The binder, a nanobody, covers a patch of a DUF503 domain-containing protein from Sporomusaceae that runs from an acidic stretch of helix, through a loop, and along a strand bearing aromatic side chains. No binder here has been made or assayed, and all structures and outcomes are computed.

Target: MYVAVCSLELFIPQAASRKDRRQAVKSLVERIRARTGASVAEVDGQETWQRATLGVAMVSGEKAFLDKQVQQVRRLAEDQLEAELAWFSVEYY

Starting binder: QVQLVESGGGLVQPGGSLRLSCAASGFTIGNFKSSWVRQAPGEGFEWVSSINSGGRTRDGDSAKGRFTTSRDDAKNTLYLQMSNLQPEDTGVYYCATGHLNENGNTQLSWGQGTQVTVSS

In silico complex, binder last:
């Protein structure tokens, strides 16, 4: 059994308010959930409206499947235009 | 090892043009999305434009119709062609791009910026 935990740090240069930040973050969270079925939560970055940190968790009996899902999470975060992906890392358990 | 160096900024009169360059080293710029971001004095960052790995671009509202982002993969360089510059375009212009670091993680890097001043 393998667990992948992804850490994503986002920079949101167009956010003029906490509302703008929430919309950008929510959009990405929903796409990740829809495409991968992952558990996704915002875990840090509440003190600045131009930054956000997401945690993503996935489980499988096959590491190769998790590797593909992790790359899909990274691509979703990289391809969006409302935020810049400042950091992406993965740990396997 | 990874470095982004912006250049081409300067003082220009309203209505003028500038071409900004961002030379990348230590990684291949075309493998990830690259963006131009600017900051006026005392202001937050404003997204200007982006180009993805496939060469497709999207411009921010303030840049639409006046700025063109391009990438020369052979030179590992990102460009921003700016035209019809106005005083509101004054600021420091940064390029930002993702890359894989030594640990295989994705990291965003950007340079020190290049100053654009639009004044008569």
């Amino acid at each position: 059994m393998y667990v992948a935990v992804c850490s994503l740090e986002l920079f949101i240069p167009q956010a003029a308010s906490r509302k703008d930040r929430r919309q950008a973050v929510k959009s990405l969270v929903e796409r990740i959930r829809a495409r991968t079925g992952a558990s996704v939560a915002e875990v840090d970055g509440q003190e600045t409206w131009q930054r956000a940190t997401l945690g993503v968790a996935m489980v499988s009996g096959e590491k190769a499947f998790l590797d593909k899902q992790v790359q899909q999470v990274r691509r979703l975060a990289e391809d969006q235009l409302e935020a810049e992906l400042a950091w992406f890392s993965v740990e396997y358990y | 090892q990874v470095q982004l160096v912006e250049s081409g900024g300067g003082l220009v009169q309203p209505g003028g043009s500038l071409r900004l360059s961002c030379a990348a080293s230590g990684f291949t710029i075309g493998n990830f999305k690259s963006s131009w971001v600017r900051q006026a004095p005392g202001e937050g960052f404003e997204w200007v434009s982006s180009i993805n790995s496939g060469g497709r671009t999207r411009d921010g509202d303030s840049a639409k119709g006046r700025f063109t982002t391009s990438r020369d993969d052979a030179k590992n360089t990102l460009y921003l062609q700016m035209s019809n510059l106005q005083p509101e375009d004054t600021g420091v212009y940064y390029c930002a791009t993702g890359h894989l670091n030594e640990n295989g993680n994705t990291q965003l890097s950007w340079g020190q910026g290049t100053q654009v001043t639009v004044s008569s």

Numbering is sequential along each chain, not by an antibody scheme. At the start, the binder's CDR1 meets target E78 and E84, CDR2 reaches target L81, and CDR3 pairs with the backbone of target A86 and F88. Framework aromatics cover target F11 and P13. Each design changes the incumbent, the best binder so far, and is compared with it.

## Design 1: R58->G/Q107->E

Binder R58 in CDR2 rests on target L81, and Q107 in CDR3 on target W87. Predicted affinity following the two changes turns out higher, and this becomes the incumbent. G58 only grazes L81, while E107 keeps the W87 contact. Glutamate preserves glutamine's length, and the arginine contact appears dispensable, but the contacts do not explain the gain.

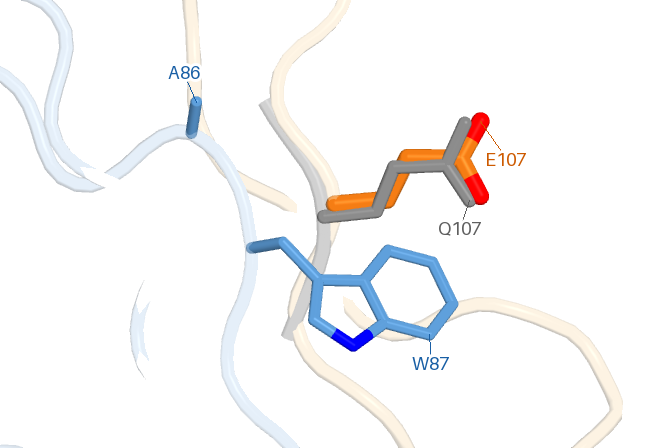
Q107->E beside target A86 and W87, with the old side chain gray, the new one orange and target residues blue. Each close-up shows one of several predicted models, with close polar atoms joined by dashes; a bond that most other predictions lack is treated as absent in the text.

## Design 2: G58->H/E107->D

Binder G58 skims target L81, and E107 lies against target W87. This sequence is predicted to bind far more loosely. No reliable complex emerges. Aspartate may be too short to cover the tryptophan ring, or histidine may fit poorly in CDR2.

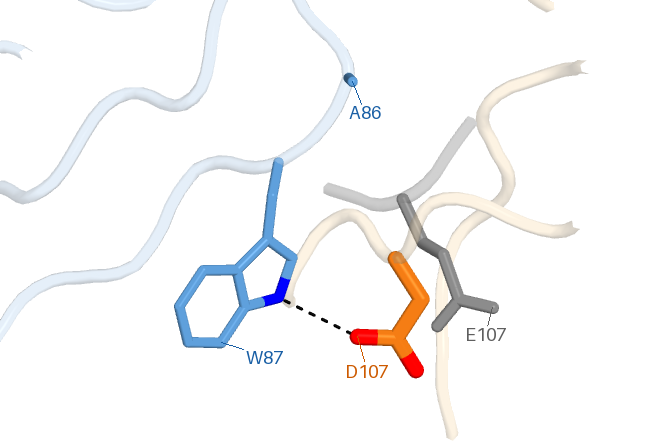
E107->D beside target A86 and W87.

## Design 3: K33->L/T106->M

Binder K33 in CDR1 forms a salt bridge with target E84 and hydrogen bonds with target E78, Q80 and A83. T106 in CDR3 lies on target F88 and pairs with its backbone. For this variant, modelled affinity falls sharply, and the binder's placement is uncertain. Leucine has no charged, hydrogen-bonding tip, a likely cost, although methionine also removes a branched residue suited to strands.

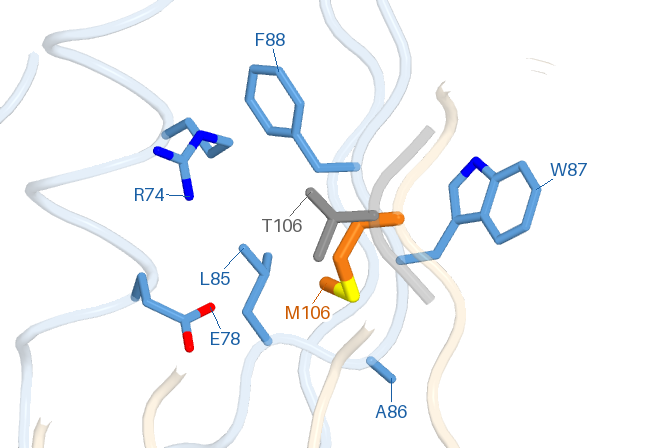
T106->M, overlaid on the earlier pose, with target R74, E78 and L85 through F88.

## Design 4: F32->L/S35->G

In CDR1, F32 leans on target E78 and S35 hydrogen-bonds to target E84. Computed affinity following these changes turns out much lower, with no dependable binding geometry. Glycine removes the hydroxyl serving E84 and leucine offers less surface than phenylalanine, so either could be responsible.

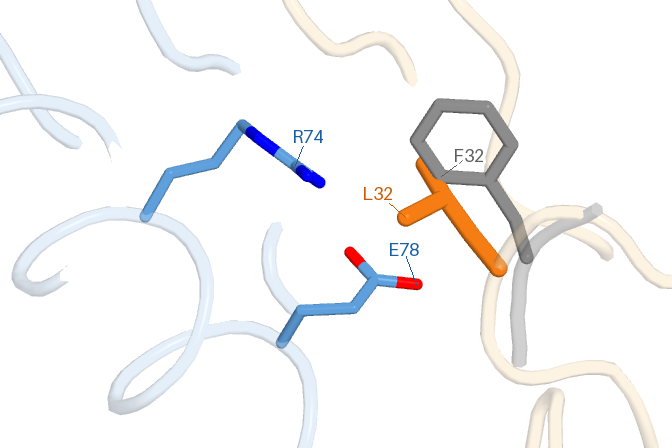
F32->L, overlaid on the earlier pose, with target R74 and E78.

## Design 5: G98->A

Binder G98, near the base of CDR3, has no consistent contact with the target. The sequence containing alanine is expected to bind more loosely. Its docking is unresolved, so no contacts show why the added methyl group is unfavorable in this incumbent.

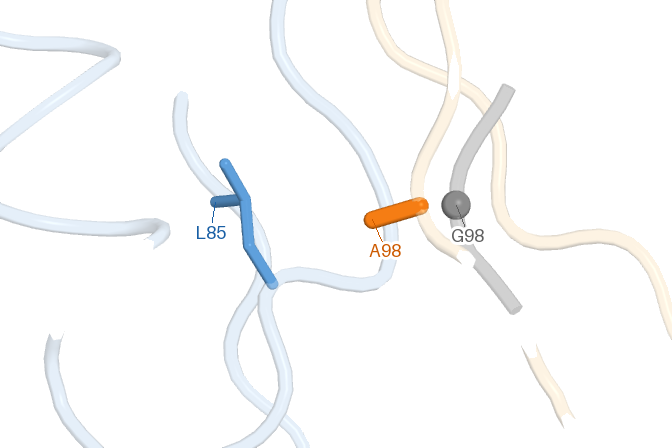
G98->A near target L85.

## Design 6: G58->D

Binder G58 sits just within reach of target L81. For the aspartate variant, predicted affinity drops steeply, and no trustworthy pose remains. This lone change isolates the cost. A carboxylate may be ill suited beside a leucine in an already acidic region, or the loop may prefer glycine's flexibility.

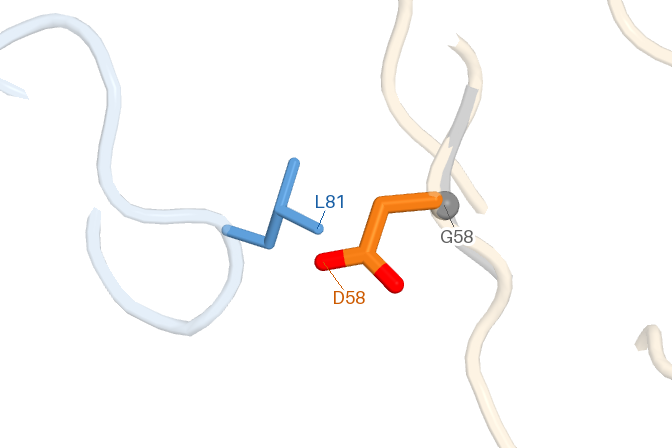
G58->D, overlaid on the earlier pose, with target L81.

## Design 7: F32->R/L100->E

Binder F32 rests on target E78, while L100 in CDR3 makes no lasting target contact. Modelled affinity following the pair turns out higher, making this the incumbent. R32 keeps the packing and adds a salt bridge to E78, despite the like charge of target R74 nearby. E100 stays clear of the target. Binder K33 gains packing on target E78 and L81, and binder W47 on target E82. The salt bridge is a plausible cause, though E100 could contribute indirectly.

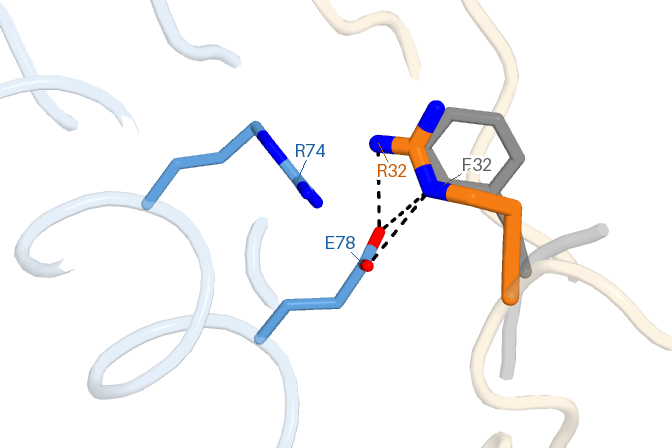
F32->R with target R74 and E78.

## Design 8: R32->E/N52->D

Binder R32 pairs with target E78, and N52 in CDR2 brushes target D79 and L81. This sequence is computed to bind much more weakly, with no settled orientation. Both changes bring negative charge toward target carboxylates, so repulsion probably compounds the loss of the salt bridge.

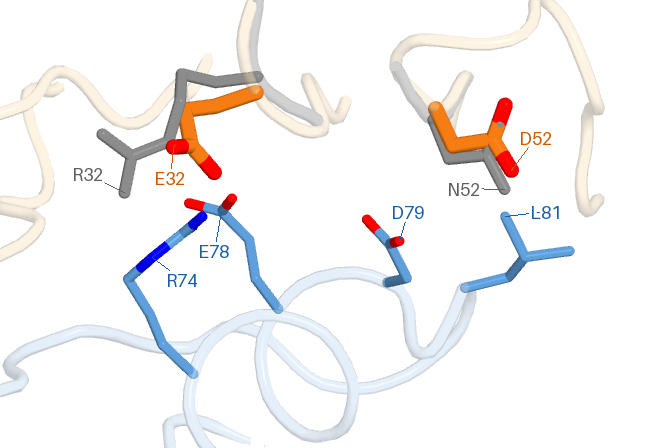
R32->E/N52->D, overlaid on the earlier pose, with target R74, E78, D79 and L81.

## Design 9: S53->K/E107->F

Binder S53 in CDR2 lightly meets target D79, and E107 lies on target W87. For this variant, expected affinity falls a long way, and the complex is poorly defined. Lysine near an aspartate and phenylalanine near a tryptophan both look complementary, but the larger side chains may not fit.

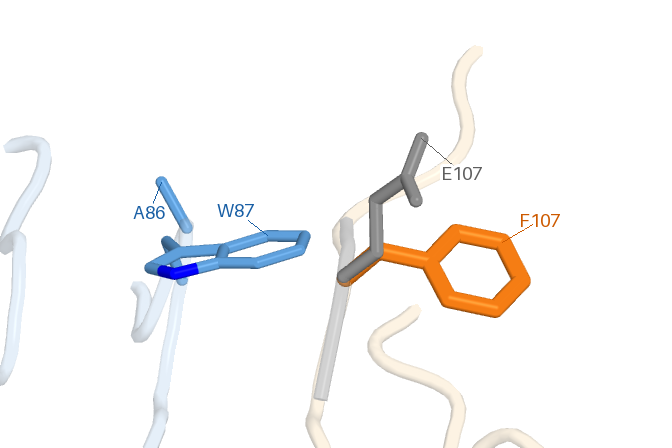
E107->F beside target A86 and W87.

## Design 10: K33->T/T57->Q

Binder K33 runs along target E78 through L81, bonding to the backbone of target Q80 and A83 and to the E84 carboxylate. T57 in CDR2 grazes target L81. Predicted affinity following these changes turns out far lower, without a credible pose. Threonine lacks lysine's reach and charge. That fits design 3, though neither design changes K33 alone.

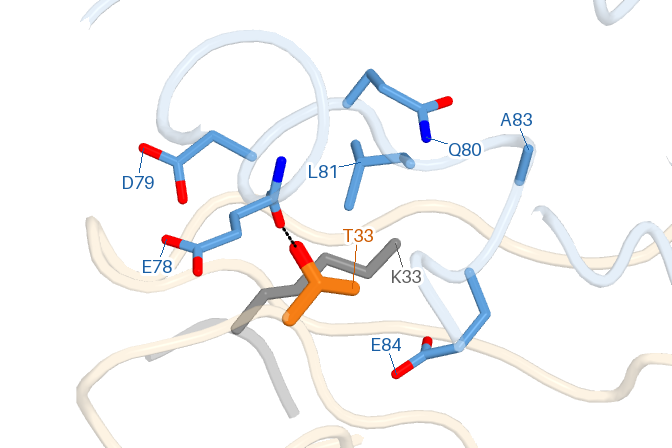
K33->T with target E78 through L81, A83 and E84.

## Design 11: R32->K/G58->E

Binder R32 holds the salt bridge to target E78, and G58 borders target L81. This sequence is modelled as binding far more loosely, and its position is unclear. Lysine keeps the positive charge, while glutamate resembles the aspartate of design 6. Position 58 could therefore account for the loss, leaving open whether lysine can replace arginine.

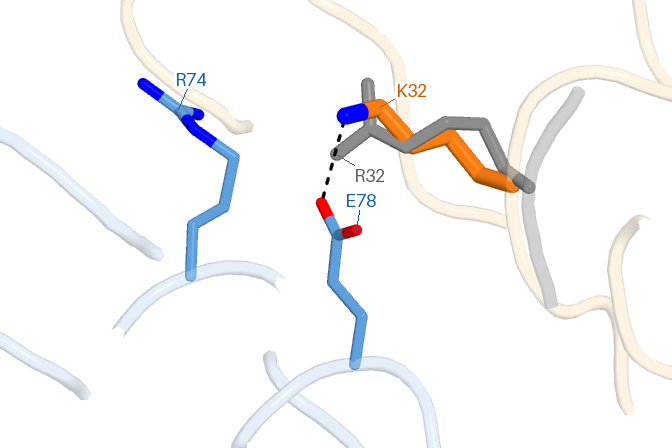
R32->K with target R74 and E78.

## Design 12: S35->H/S50->V

Binder S35 hydrogen-bonds to target E84. S50 in CDR2 touches target L81 and hydrogen-bonds to its backbone. For this variant, computed affinity falls heavily, and no convincing arrangement appears. Two small hydroxyl side chains give way to bulkier ones, which may both crowd the interface and break its hydrogen bonds.

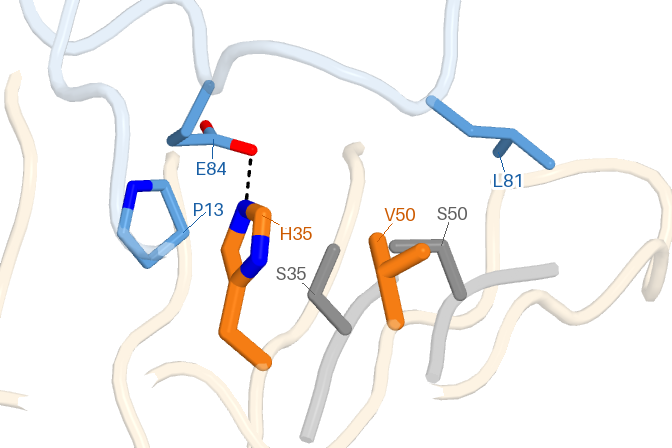
S35->H/S50->V with target P13, L81 and E84.

## Design 13: R32->D/G58->P

Binder R32 engages target E78, while G58 makes only glancing contact with target L81. Expected affinity following the pair turns out much lower, with docking left in doubt. Aspartate would face E78 with like charge, and proline restricts a backbone that glycine leaves free. Either could be costly.

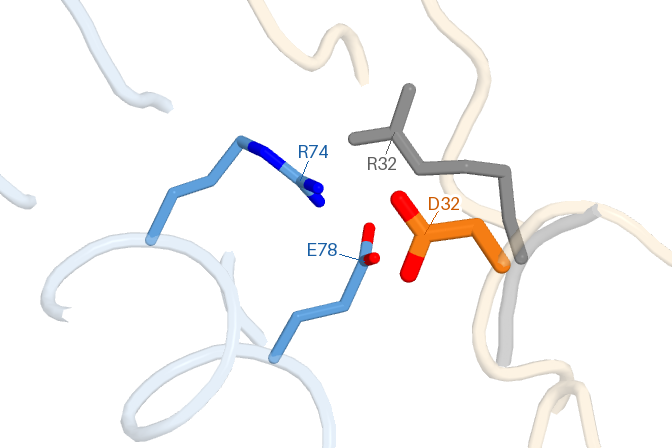
R32->D, overlaid on the earlier pose, with target R74 and E78.

## Design 14: S53->T/T106->E

Binder S53 is at the edge of target D79, and T106 pairs with and rests on target F88. This sequence is predicted to bind much less tightly, and its pose is unreliable. Glutamate may support the strand pairing less well than threonine and brings charge near target E78. The extra methyl at 53 could also matter.

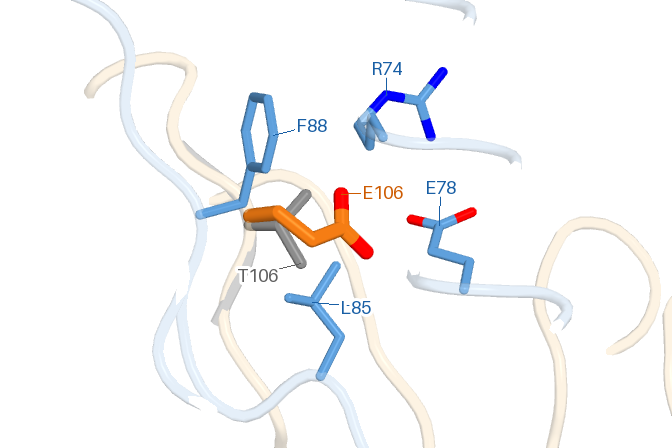
T106->E with target R74, E78, L85 and F88.

## Design 15: G98->A

Binder G98 now grazes target E78, in an incumbent carrying R32 and E100. For the alanine variant, modelled affinity rises, and it becomes the incumbent. A98 packs against E78, while binder K33 loses packing on target L81, and binder W47 on target L81 and E82. The same change was unfavorable in design 5. The changes of design 7 may have settled the interface so that a methyl group now fills a small gap.

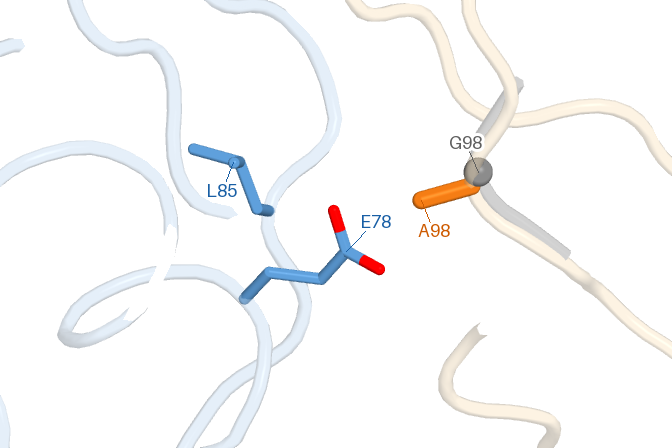
G98->A with target E78 and L85.

## Design 16: R32->N/S50->G

Binder R32 forms its salt bridge with target E78, and S50 lightly touches target Q14, L81 and E84. Computed affinity following these changes turns out far lower. N32 makes a neutral hydrogen bond to E78, and G50 skims only L81. Binder K33 shifts its packing from E78 to target Q80 and L81, and binder T106 gains target L85. Losing the charge pair is a likely cost, though the missing serine may share the blame.

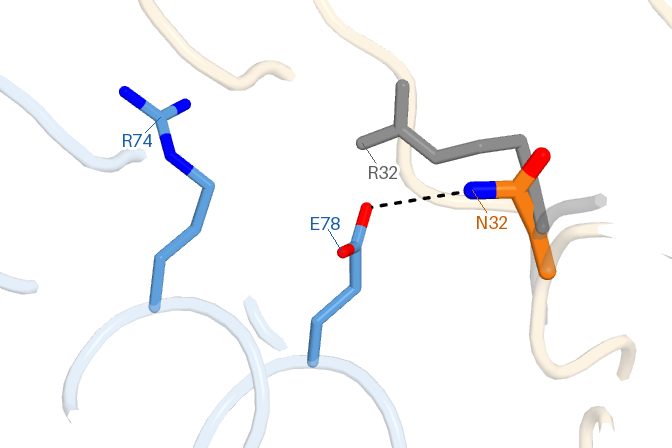
R32->N with target R74 and E78.

## Design 17: S50->Y/R56->D

Binder S50 sits loosely among target Q14, L81 and E84, and R56 in CDR2 brushes target L81. This sequence is expected to bind far more weakly. Y50 packs on L81, and D56 has no regular target contact. Binder R32 gains packing on target R74 and E78, and binder K33 trades its backbone partner, target A83, for E78. Binder N52 loses packing on target D79, and S53 loses a hydrogen bond to it. Tyrosine may push CDR2 away, while aspartate makes the loop more negative near an acidic surface.

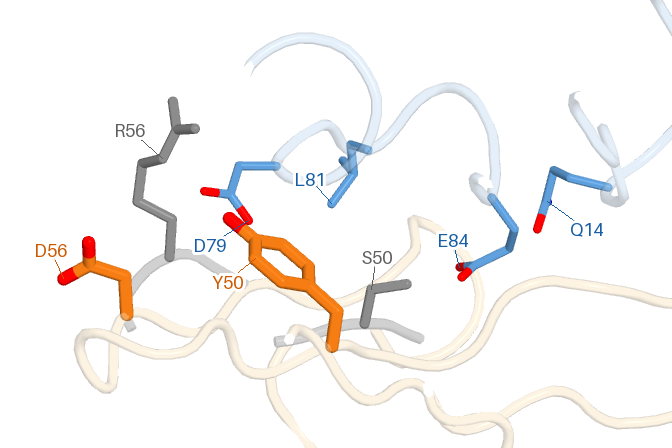
S50->Y/R56->D with target Q14, D79, L81 and E84.

## What the predictions favor

The best binder is design 15, which carries F32->R/R58->G/G98->A/L100->E/Q107->E. It has a confidently modelled interface and is predicted to bind far better than the start.

Final binder: QVQLVESGGGLVQPGGSLRLSCAASGFTIGNRKSSWVRQAPGEGFEWVSSINSGGRTGDGDSAKGRFTTSRDDAKNTLYLQMSNLQPEDTGVYYCATAHENENGNTELSWGQGTQVTVSS

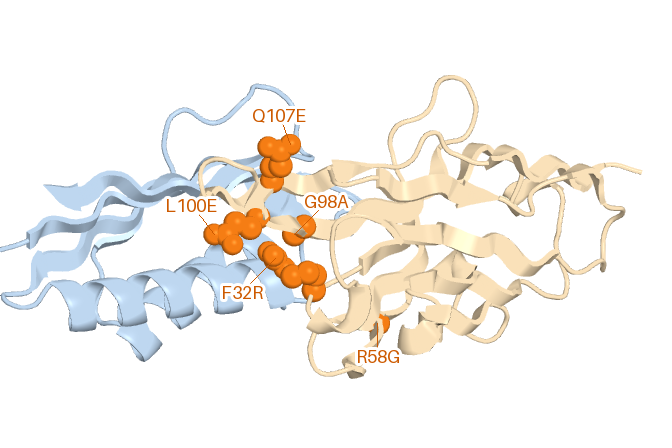
The whole final complex, with the target pale blue, the binder pale orange and side chains that differ from the start as orange spheres.

The predictions favor long, positive side chains facing the acidic helix and loop: binder R32 for target E78, and binder K33 for target E84 and the backbone of Q80 and A83. Small polar binder residues complete this region, with S35 bonding to target E84, N52 and S53 to target D79, and S50 lying near target L81. Glycine suits binder position 58, and alanine suits 98 once R32 and E100 are present.

Along the target's strand, binder T106 and L108 pair with the backbone of F88 and A86, while binder N105 and E107 cover W87. The framework supplies hydrophobic surface, with F45 and W110 on target F11, and V37 and W47 on target P13.

The predictions disfavor acids at binder positions 32, 52, 56 and 58, loss of the charge at 32 or 33, and either bulk or glycine in place of S35 and S50. Of these, only aspartate at 58 is tried alone, so the others rest on paired changes and remain inferences.